A helical minibinder against a Crp/Fnr family regulator

The target is a putative transcriptional regulator of the Crp/Fnr family from Methylobacterium, or possibly one domain of it. Its site is a largely hydrophobic helical surface, bordered by loops and by strands bearing basic side chains. All structures and binding effects described here are predicted by computation rather than measured in a laboratory.

Target sequence: MYNRLIRRLEHAGVLSGVEIKALQDVNLRERFVVARSDVYDNDFADNVHLILGGFACRYKLWADGNRRIISLIVPGDLCDGHVPMPFVFQNRVAALTTCKVADIPRQTMVELINTYPRIARALWWVTLVKLSTMQAWLANMGREADKRIAHFFCELLVRLHAVGLADESSYEFNLTQSDLGEIFGLSNVHVNRVLKSLKDADLLIVANRRVTIPDVERLERFAEFDPGYLSGTLSFGEGIRHEA

Starting binder, 74 residues: SDLDEMYEEFMEKVKEIKEEAKKNAKGGFDPELKEYLKEKLAEIMGLFFSFFPGEDEEEIEEFIRELKEFLDDN

The predicted pose of the binder on its target:
């Protein structure tokens, strides 16, 4: 009964055995969502949606019919908060690969937050990391494609490592070049050209459903990537060391 | 208090995101940047209300108004 949410929240650094047991006892319903399908079902307002496996995204459809991915949702991520908020700015959430999704009753999450301050604080940390991720993506929107793409893969290494889905320099990666094009606003041809350039420079290898980074520090320097925003640097006012 | 610190952290981060967006605007928002910000800010608002339901409704409404003015009717 492995729960990527627990691992994500433990990485935020404040849970004890009491909180872990409470999270393990959560009543949830698992389902699979095939690639390209919406994650939300008819009962989305009643549930918080946790990605247990695969990749999902928030996206927007443009008037020309193109899809633009505005955030990536990885295993251990909640797609939404415990209070339904579809009414302010509509967001769509879709599977990019086949996803395993846990539906958690919103009332269950409300009870956890109200009963366990350390769970509430850990969920808050995850929220601030999501905001910092948005800030980093905004900062990269005006950069050259090779740096934007390199930065994305550096960020993903850290995010997947936090939930046990990456080793020091590699991870399973099932997104298509079309998916990457939707993330970066680039054509498939352009994405492919950049990936080839990064491979030829021995910076990044995306092949056989896997990402391999021959020299993580070198790719990080190329991308100008600082992992500090992913390690909960805002929690408790203390610096939290990033541990790979 | 812990809630006050969490609130201050959130508002400071939102301020930083607004400043980053201005740097990317290059003299005006193109439609793609504007829509990206709208979707990300909707996500932010959903997360905020998840932790502060009913907290300071006047301040929340002011934040929403300021954000809409920043993005839409300038």
């Amino acid at each position: 009964m492995y729960n990527r949410l627990i691992r994500r929240l433990e990485h935020a650094g404040v849970l004890s055995g009491v909180e872990i047991k409470a999270l393990q006892d959560v009543n949830l319903r698992e389902r699979f969502v095939v690639a390209r399908s919406d994650v939300y079902d008819n009962d989305f307002a009643d549930n918080v949606h946790l990605i247990l496996g695969g990749f999902a995204c928030r996206y927007k459809l443009w008037a020309d019919g193109n899809r633009r991915i505005i955030s990536l949702i990885v295993p251990g991520d909640l797609c939404d908060g415990h209070v339904p908020m579809p009414f302010v700015f509509q967001n769509r959430v879709a599977a990019l690969t086949t996803c395993k999704v846990a539906d958690i009753p919103r009332q269950t999450m409300v009870e956890l937050i109200n009963t366990y301050p350390r769970i509430a604080r850990a969920l808050w940390w995850v929220t601030l990391v999501k905001l910092s991720t948005m800030q980093a993506w905004l900062a990269n929107m005006g950069r050259e494609a090779d740096k934007r793409i390199a930065h994305f893969f550096c960020e993903l290494l850290v995010r997947l490592h936090a939930v046990g889905l990456a080793d020091e320099s590699s991870y399973e990666f099932n997104l298509t070049q079309s998916d990457l094009g939707e993330i970066f606003g680039l054509s498939n041809v352009h994405v492919n050209r950049v990936l080839k350039s990064l491979k030829d420079a021995d910076l990044l290898i995306v092949a056989n459903r896997r990402v391999t980074i021959p020299d993580v520090e070198r790719l990080e320097r190329f991308a100008e990537f600082d992992p500090g925003y992913l390690s909960g640097t805002l929690s408790f006012g203390e610096g939290i060391r990033h541990e790979a | 208090s812990d809630l006050d610190e969490m609130y201050e952290e959130f508002m400071e981060k939102v301020k930083e995101i607004k400043e980053e967006a201005k740097k990317n605007a290059k003299g005006g928002f193109d439609p793609e940047l504007k829509e990206y910000l709208k979707e990300k800010l909707a996500e932010i608002m959903g997360l905020f209300f998840s932790f502060f339901p009913g907290e300071d409704e006047e301040e929340i409404e002011e934040f929403i108004r300021e954000l809409k003015e920043f993005l839409d009717d300038n």

The binder's first helix follows the target from Arg121 past Trp124 and Leu131 to Ala139. Its second runs back alongside, reaching the target's strands with glutamates and ending in phenylalanines beside target Trp124. Each round makes replacements in the parent sequence, the best design so far.

The first round changes glutamate 16 to aspartate, a variant predicted to be roughly affinity-preserving. Glu16, in the first helix, hydrogen-bonds to target Gln135, which the shorter aspartate hardly reaches. That bond appears to contribute little, and the parent sequence stands.

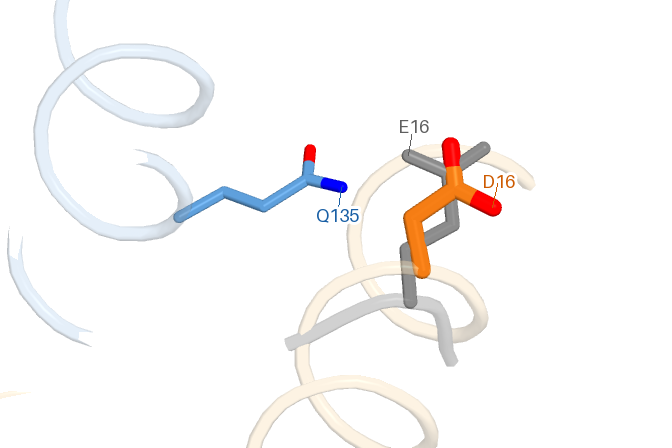
Glutamate 16 to aspartate beside target Gln135, with the old side chain gray, the new one orange and the target blue. In every panel, a dashed line is a polar contact in that particular model; the text follows the consensus of the predictions, so the two can differ.

Owing to the next replacement, asparagine 24 to glutamine, the complex is predicted to strengthen. Asn24 hydrogen-bonds to the backbone of target Leu138. Glutamine keeps this bond, adds others to the backbone of target Ala139 and Gly142, and rests against Leu138 and Ala139. The reach of its extra methylene probably outweighs the loss of contacts from binder Ile44 to target Met134 and binder Phe49 to target Met85. Gln24 enters the parent sequence.

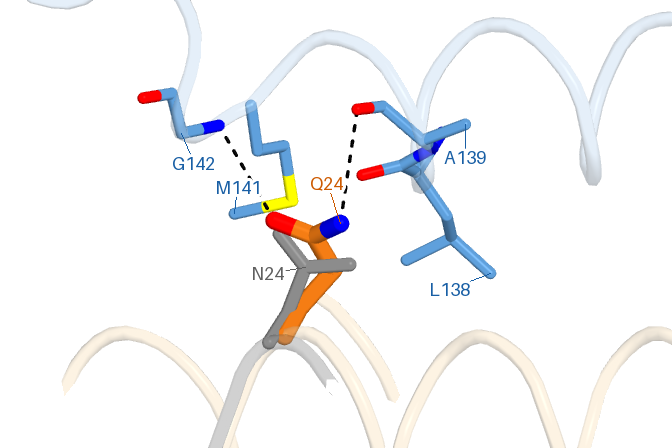
Asparagine 24 to glutamine, with target Leu138, Ala139, Met141 and Gly142.

Introduced into the second helix, glycine 46 to methionine gives a lower predicted affinity. Glycine only grazes target Met85, whereas methionine lies against Asp80, Gly81 and Met85. These added contacts do not explain the decline, and the replacement is dropped.

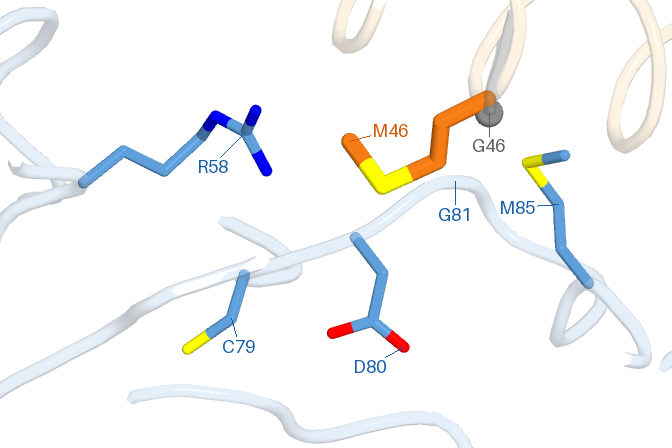
Glycine 46 to methionine, with target Asp80, Gly81 and Met85.

The variant combining glutamate 39 to leucine, isoleucine 44 to tryptophan and leucine 47 to serine is predicted to be strongly affinity-lowering. In the parent sequence, Glu39 meets target Ile70, Ile44 meets target Leu131, and Leu47 meets target Gly81 and Lys130. The variant cannot be placed reliably and is set aside. Tryptophan may crowd the interface while serine removes hydrophobic surface, but their effects cannot be separated.

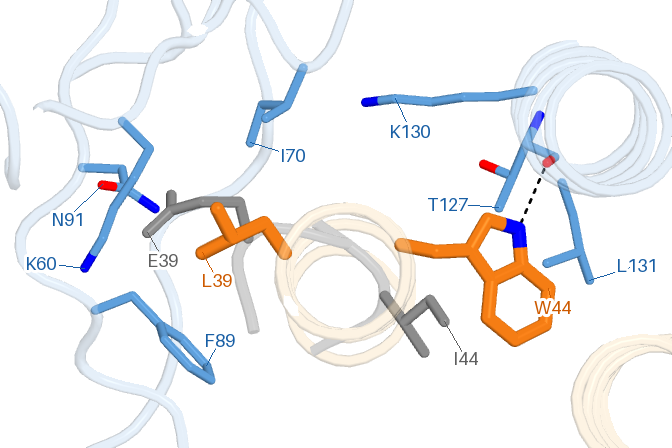
Glutamate 39 to leucine and isoleucine 44 to tryptophan, with target Lys60, Ile70, Thr127 and Leu131.

With glutamate 43 to tryptophan, methionine 45 to tryptophan and phenylalanine 51 to tyrosine, the modelled complex weakens greatly. The binder gives up the salt bridge from Glu43 to target Arg58, gains bulk where Met45 only brushes target Met85, and gains a hydroxyl where Phe51 meets target Leu123 and Trp124. No dependable bound structure emerges to show which matters, and none is kept.

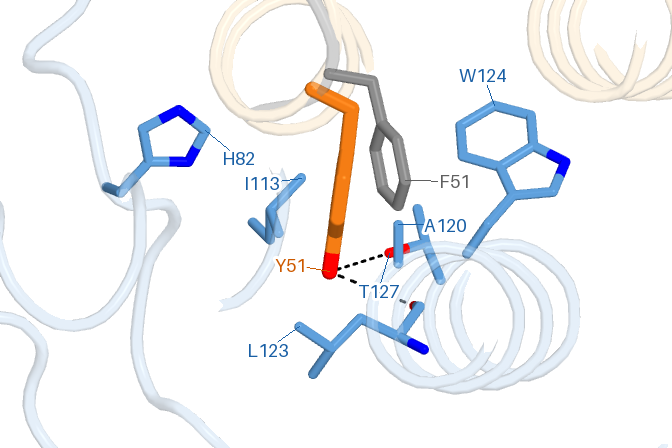
Phenylalanine 51 to tyrosine, with target Ile113, Ala120, Leu123 and Trp124.

Introduced alone, glutamine 24 to tryptophan severely compromises the predicted affinity. The binder's placement becomes uncertain. A rigid indole presumably cannot reproduce glutamine's hydrogen bonds to the target backbone at Leu138, Ala139 and Gly142, and may be too large for the space. Gln24 stays.

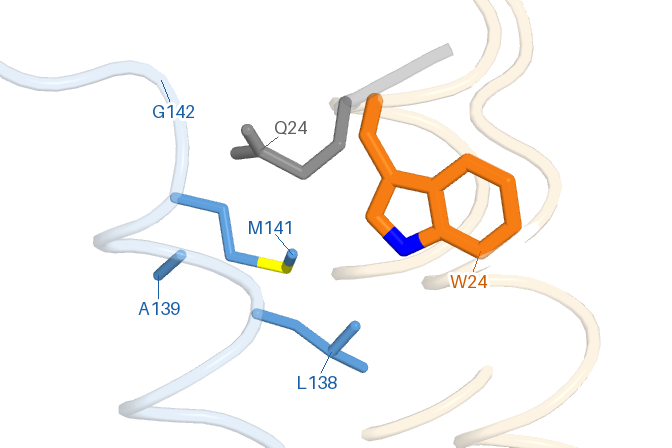
Glutamine 24 to tryptophan, with target Leu138, Ala139, Met141 and Gly142.

The variant carrying glutamate 20 to alanine, glutamate 32 to aspartate and leucine 47 to alanine is computed to lower affinity sharply. Glu20 lies on target Gln135, Leu138 and Ala139; Glu32 touches target Trp62 and pairs with Arg68; Leu47 covers target Gly81 and Lys130. Shortening them together probably withdraws support along the whole interface, although the variant yields no trustworthy structure to confirm it. The parent sequence stands.

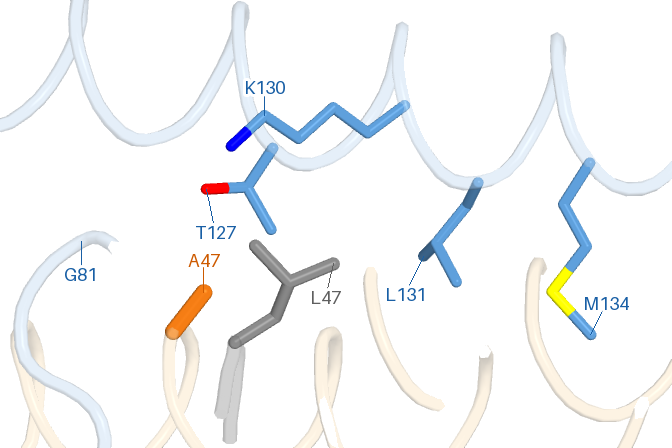
Leucine 47 to alanine, with target Gly81, Thr127, Lys130 and Leu131.

Owing to phenylalanine 51 to leucine, the predicted complex weakens. The aromatic ring spans target Leu123 and Trp124, while leucine here reaches only Leu123. Binder Glu9 also loses its hydrogen bond to target Trp124, and binder Tyr36 leaves target Leu138. New contacts with target Asn91 and Met134 apparently do not compensate, so Phe51 is retained.

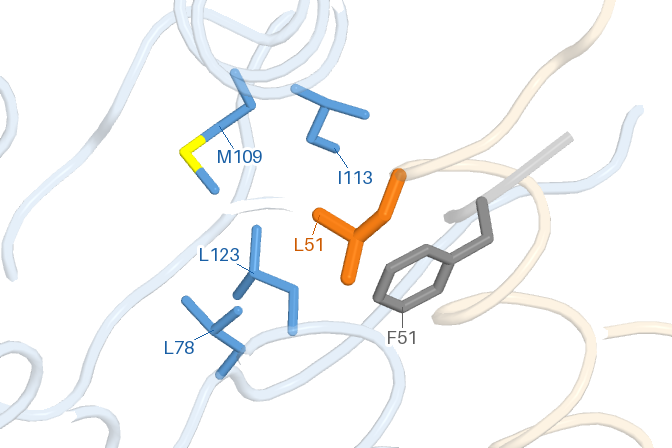
Phenylalanine 51 to leucine, the old binder laid onto the new pose, with target Leu78, Met109, Ile113 and Leu123.

Introduced into the second helix, tyrosine 36 to valine reduces the expected affinity. Tyrosine bridges target Ile70, on a strand, and Leu138 and Met141, on a helix. Valine touches only target Arg68 and Ile70, and binder Gln24 no longer rests on target Ala139. The smaller side chain seems unable to span the gap, and Tyr36 stays.

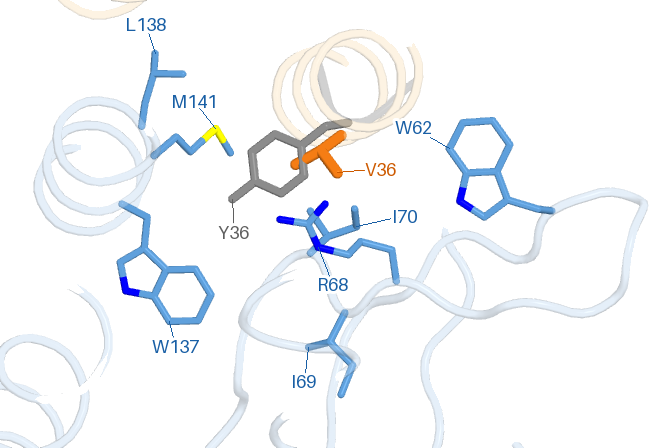
Tyrosine 36 to valine, with target Arg68, Ile70, Leu138 and Met141.

The variant joining glutamate 9 to glutamine, glutamate 43 to asparagine and glycine 46 to lysine is predicted to be strongly affinity-enhancing. Position 9 gives up a salt bridge to target Arg121 and a hydrogen bond to Trp124. Position 43 trades its salt bridge to target Arg58 for faint contact with His82, Met85 and Phe89, and Lys46 settles against target Met85.

The binder also shifts. Its Phe10 gains target Leu128, and its Lys13 touches target Ser132 and hydrogen-bonds to Gln135, while links from its Gln24 to target Ala139 and its Glu32 to target Arg68 disappear. The new seating may be worth more than the lost salt bridges, but no single replacement can be credited. All three enter the parent sequence.

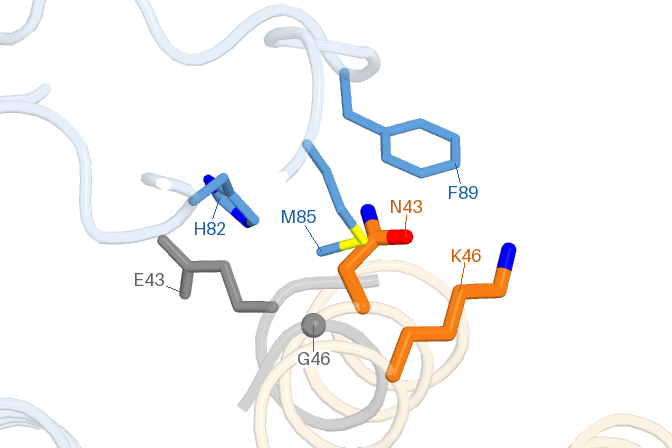
Glutamate 43 to asparagine and glycine 46 to lysine, the old binder laid onto the new pose, with target His82, Met85 and Phe89.

After arginine 65 to lysine, the complex is predicted to hold about as before. Neither side chain, in the third helix, makes lasting contact with the target, and the charge is conserved. Binder Leu47 gains a contact with target Gly81 without evident benefit, and the parent sequence stands.

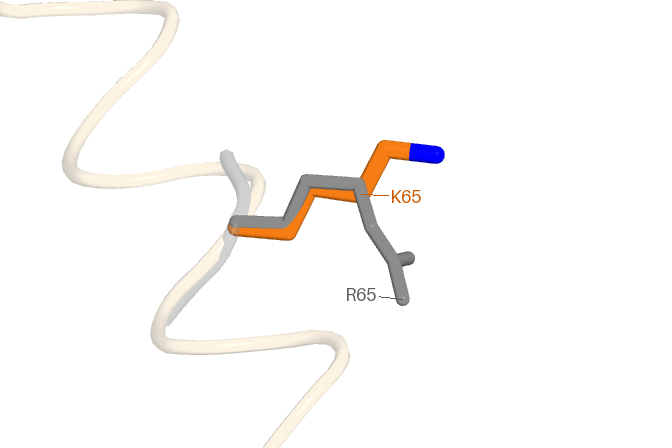
Arginine 65 to lysine, with no target residue near enough to draw.

Introduced together, glutamate 39 to aspartate, phenylalanine 48 to tyrosine and phenylalanine 51 to leucine give a far lower predicted affinity. In the parent sequence Glu39 now has no steady partner, Phe48 leans on target Trp124, and Phe51 sits among target Pro84, Ile113, Ala120, Leu123 and Trp124. Disturbance of this hydrophobic cluster is a plausible cause, but the variant's position is unresolved. It is not carried forward.

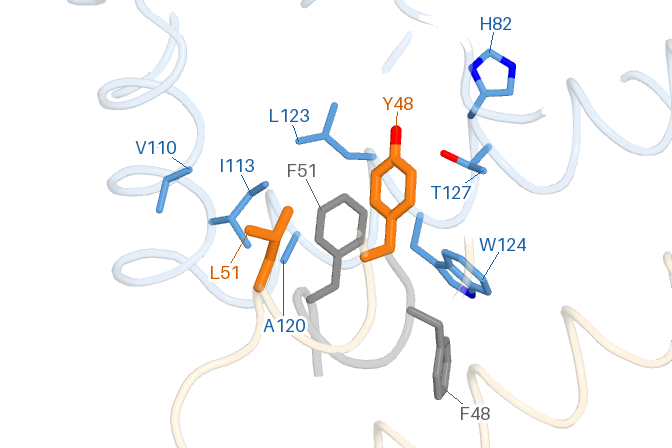
Phenylalanine 51 to leucine and phenylalanine 48 to tyrosine, with target Ile113, Ala120, Leu123 and Trp124.

The variant with only phenylalanine 48 to tyrosine is predicted to be strongly affinity-lowering. Tyrosine loses hold of target Trp124 and the binder moves, parting its Phe10 from target Leu128 and its Lys13 from target Ser132 and Gln135. The hydroxyl is probably ill suited to these nonpolar surroundings, and could by itself account for the previous round. Phe48 stays.

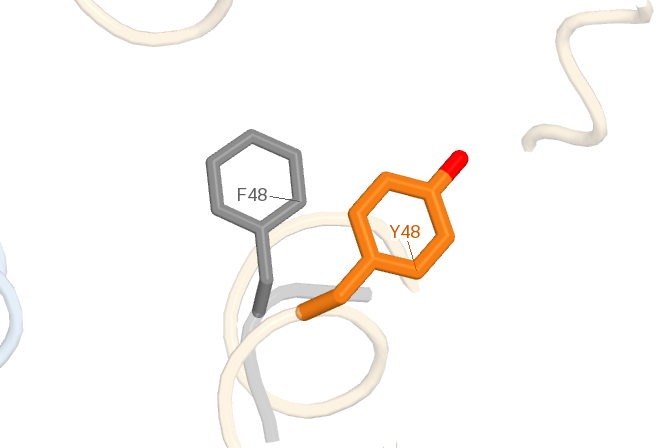
Phenylalanine 48 to tyrosine, the old binder laid onto the new pose, with no target residue near enough to draw.

Owing to leucine 37 to phenylalanine, lysine 46 to glutamate and phenylalanine 48 to valine, the computed complex weakens greatly. These replacements add bulk against target Met134, reverse the charge beside Met85 and remove a ring from beside Trp124. Any could contribute, as no reliable arrangement is found, and all are dropped.

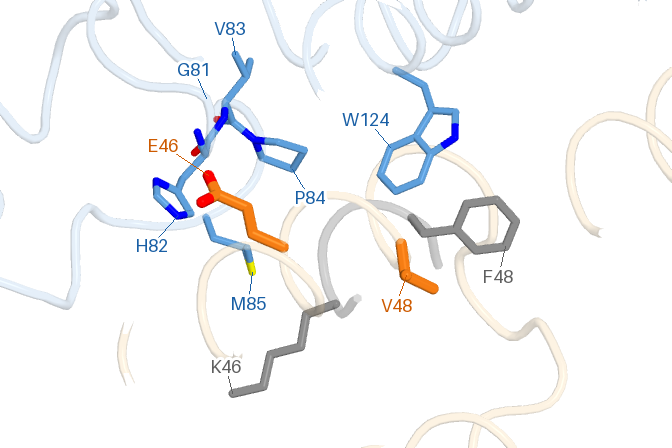
Lysine 46 to glutamate and phenylalanine 48 to valine, the variant laid onto the earlier pose, with target His82, Pro84, Met85 and Trp124.

Introduced alone into the present parent sequence, phenylalanine 51 to leucine improves the predicted affinity. Leucine lets go of target Pro84 but keeps Ile113, Ala120, Leu123 and Trp124. Binder Leu33 gains target Leu138 and binder Leu47 gains target Thr127, while contacts with target Lys60 and Ala63 lapse. When made alone earlier, this replacement loses target Trp124; the shifted binder seems to let the smaller side chain fill the pocket. Leu51 is carried forward.

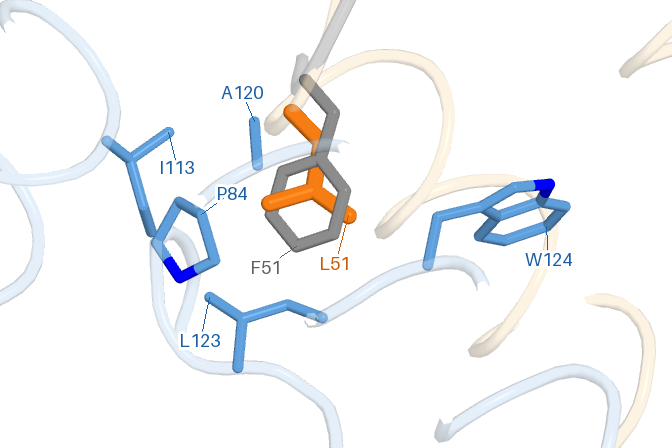
Phenylalanine 51 to leucine, with target Pro84, Ile113, Ala120, Leu123 and Trp124.

The variant methionine 6 to glutamine is predicted to lower affinity greatly. Met6, in the first helix, lies against target Trp124 and Phe236. Glutamine is similar in length, but its polar amide probably suits these aromatic faces less than a thioether does. The binder finds no well-defined position, and Met6 stays.

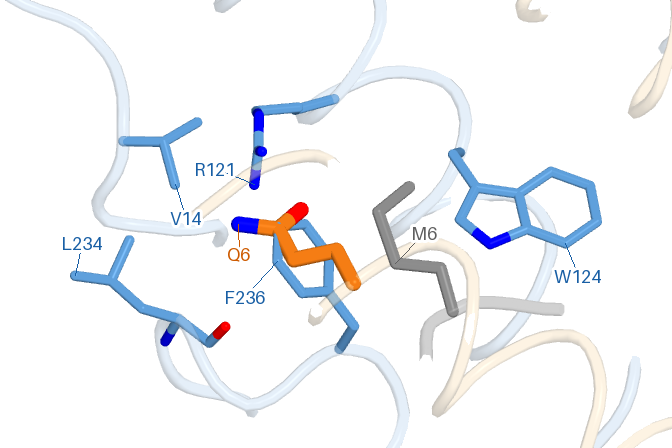
Methionine 6 to glutamine, the variant laid onto the earlier pose, with target Arg121, Trp124, Leu234 and Phe236.

The best design carries Gln9, Gln24, Asn43, Lys46 and Leu51. It is predicted to bind far better than the starting binder, through a confidently modelled interface.

Final binder: SDLDEMYEQFMEKVKEIKEEAKKQAKGGFDPELKEYLKEKLANIMKLFFSLFPGEDEEEIEEFIRELKEFLDDN

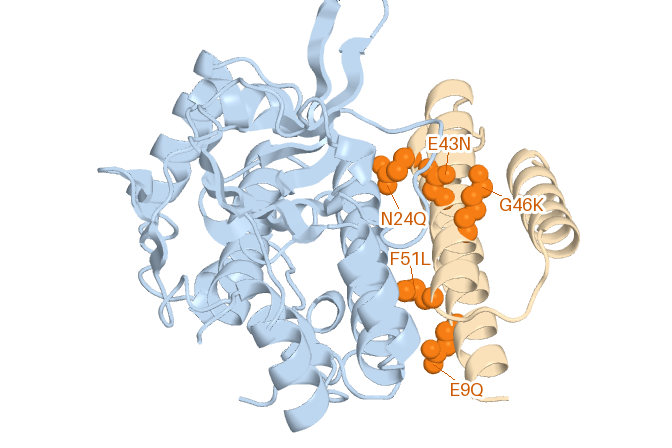
The whole final complex, target pale blue and binder pale orange, with side chains that differ from the start as orange spheres.

The predictions favor a binder that surrounds target Trp124 with nonpolar side chains, notably Met6 and Phe48, accompanied by Phe10, Ile44 and Phe52. Position 51 needs a hydrophobic residue that reaches both target Leu123 and Trp124, with leucine preferred only in the shifted arrangement. Binder Ile17, Leu37 and Leu41 extend the hydrophobic surface over target Leu131 and Met134. Farther along, the predictions favor tyrosine over valine at 36, beside target Ile70, and glutamine at 24 to hydrogen-bond with the target backbone. Gln9, Asn43 and Lys46 are favored as a set, the latter two meeting the target loop around His82 and Phe87.

The predictions argue against added polarity at binder positions 6 and 48, tryptophan at 24, methionine at 46, and resizing several interface side chains drastically at once. Salt bridges at the rim appear expendable when giving them up accompanies a better seating on the hydrophobic helix.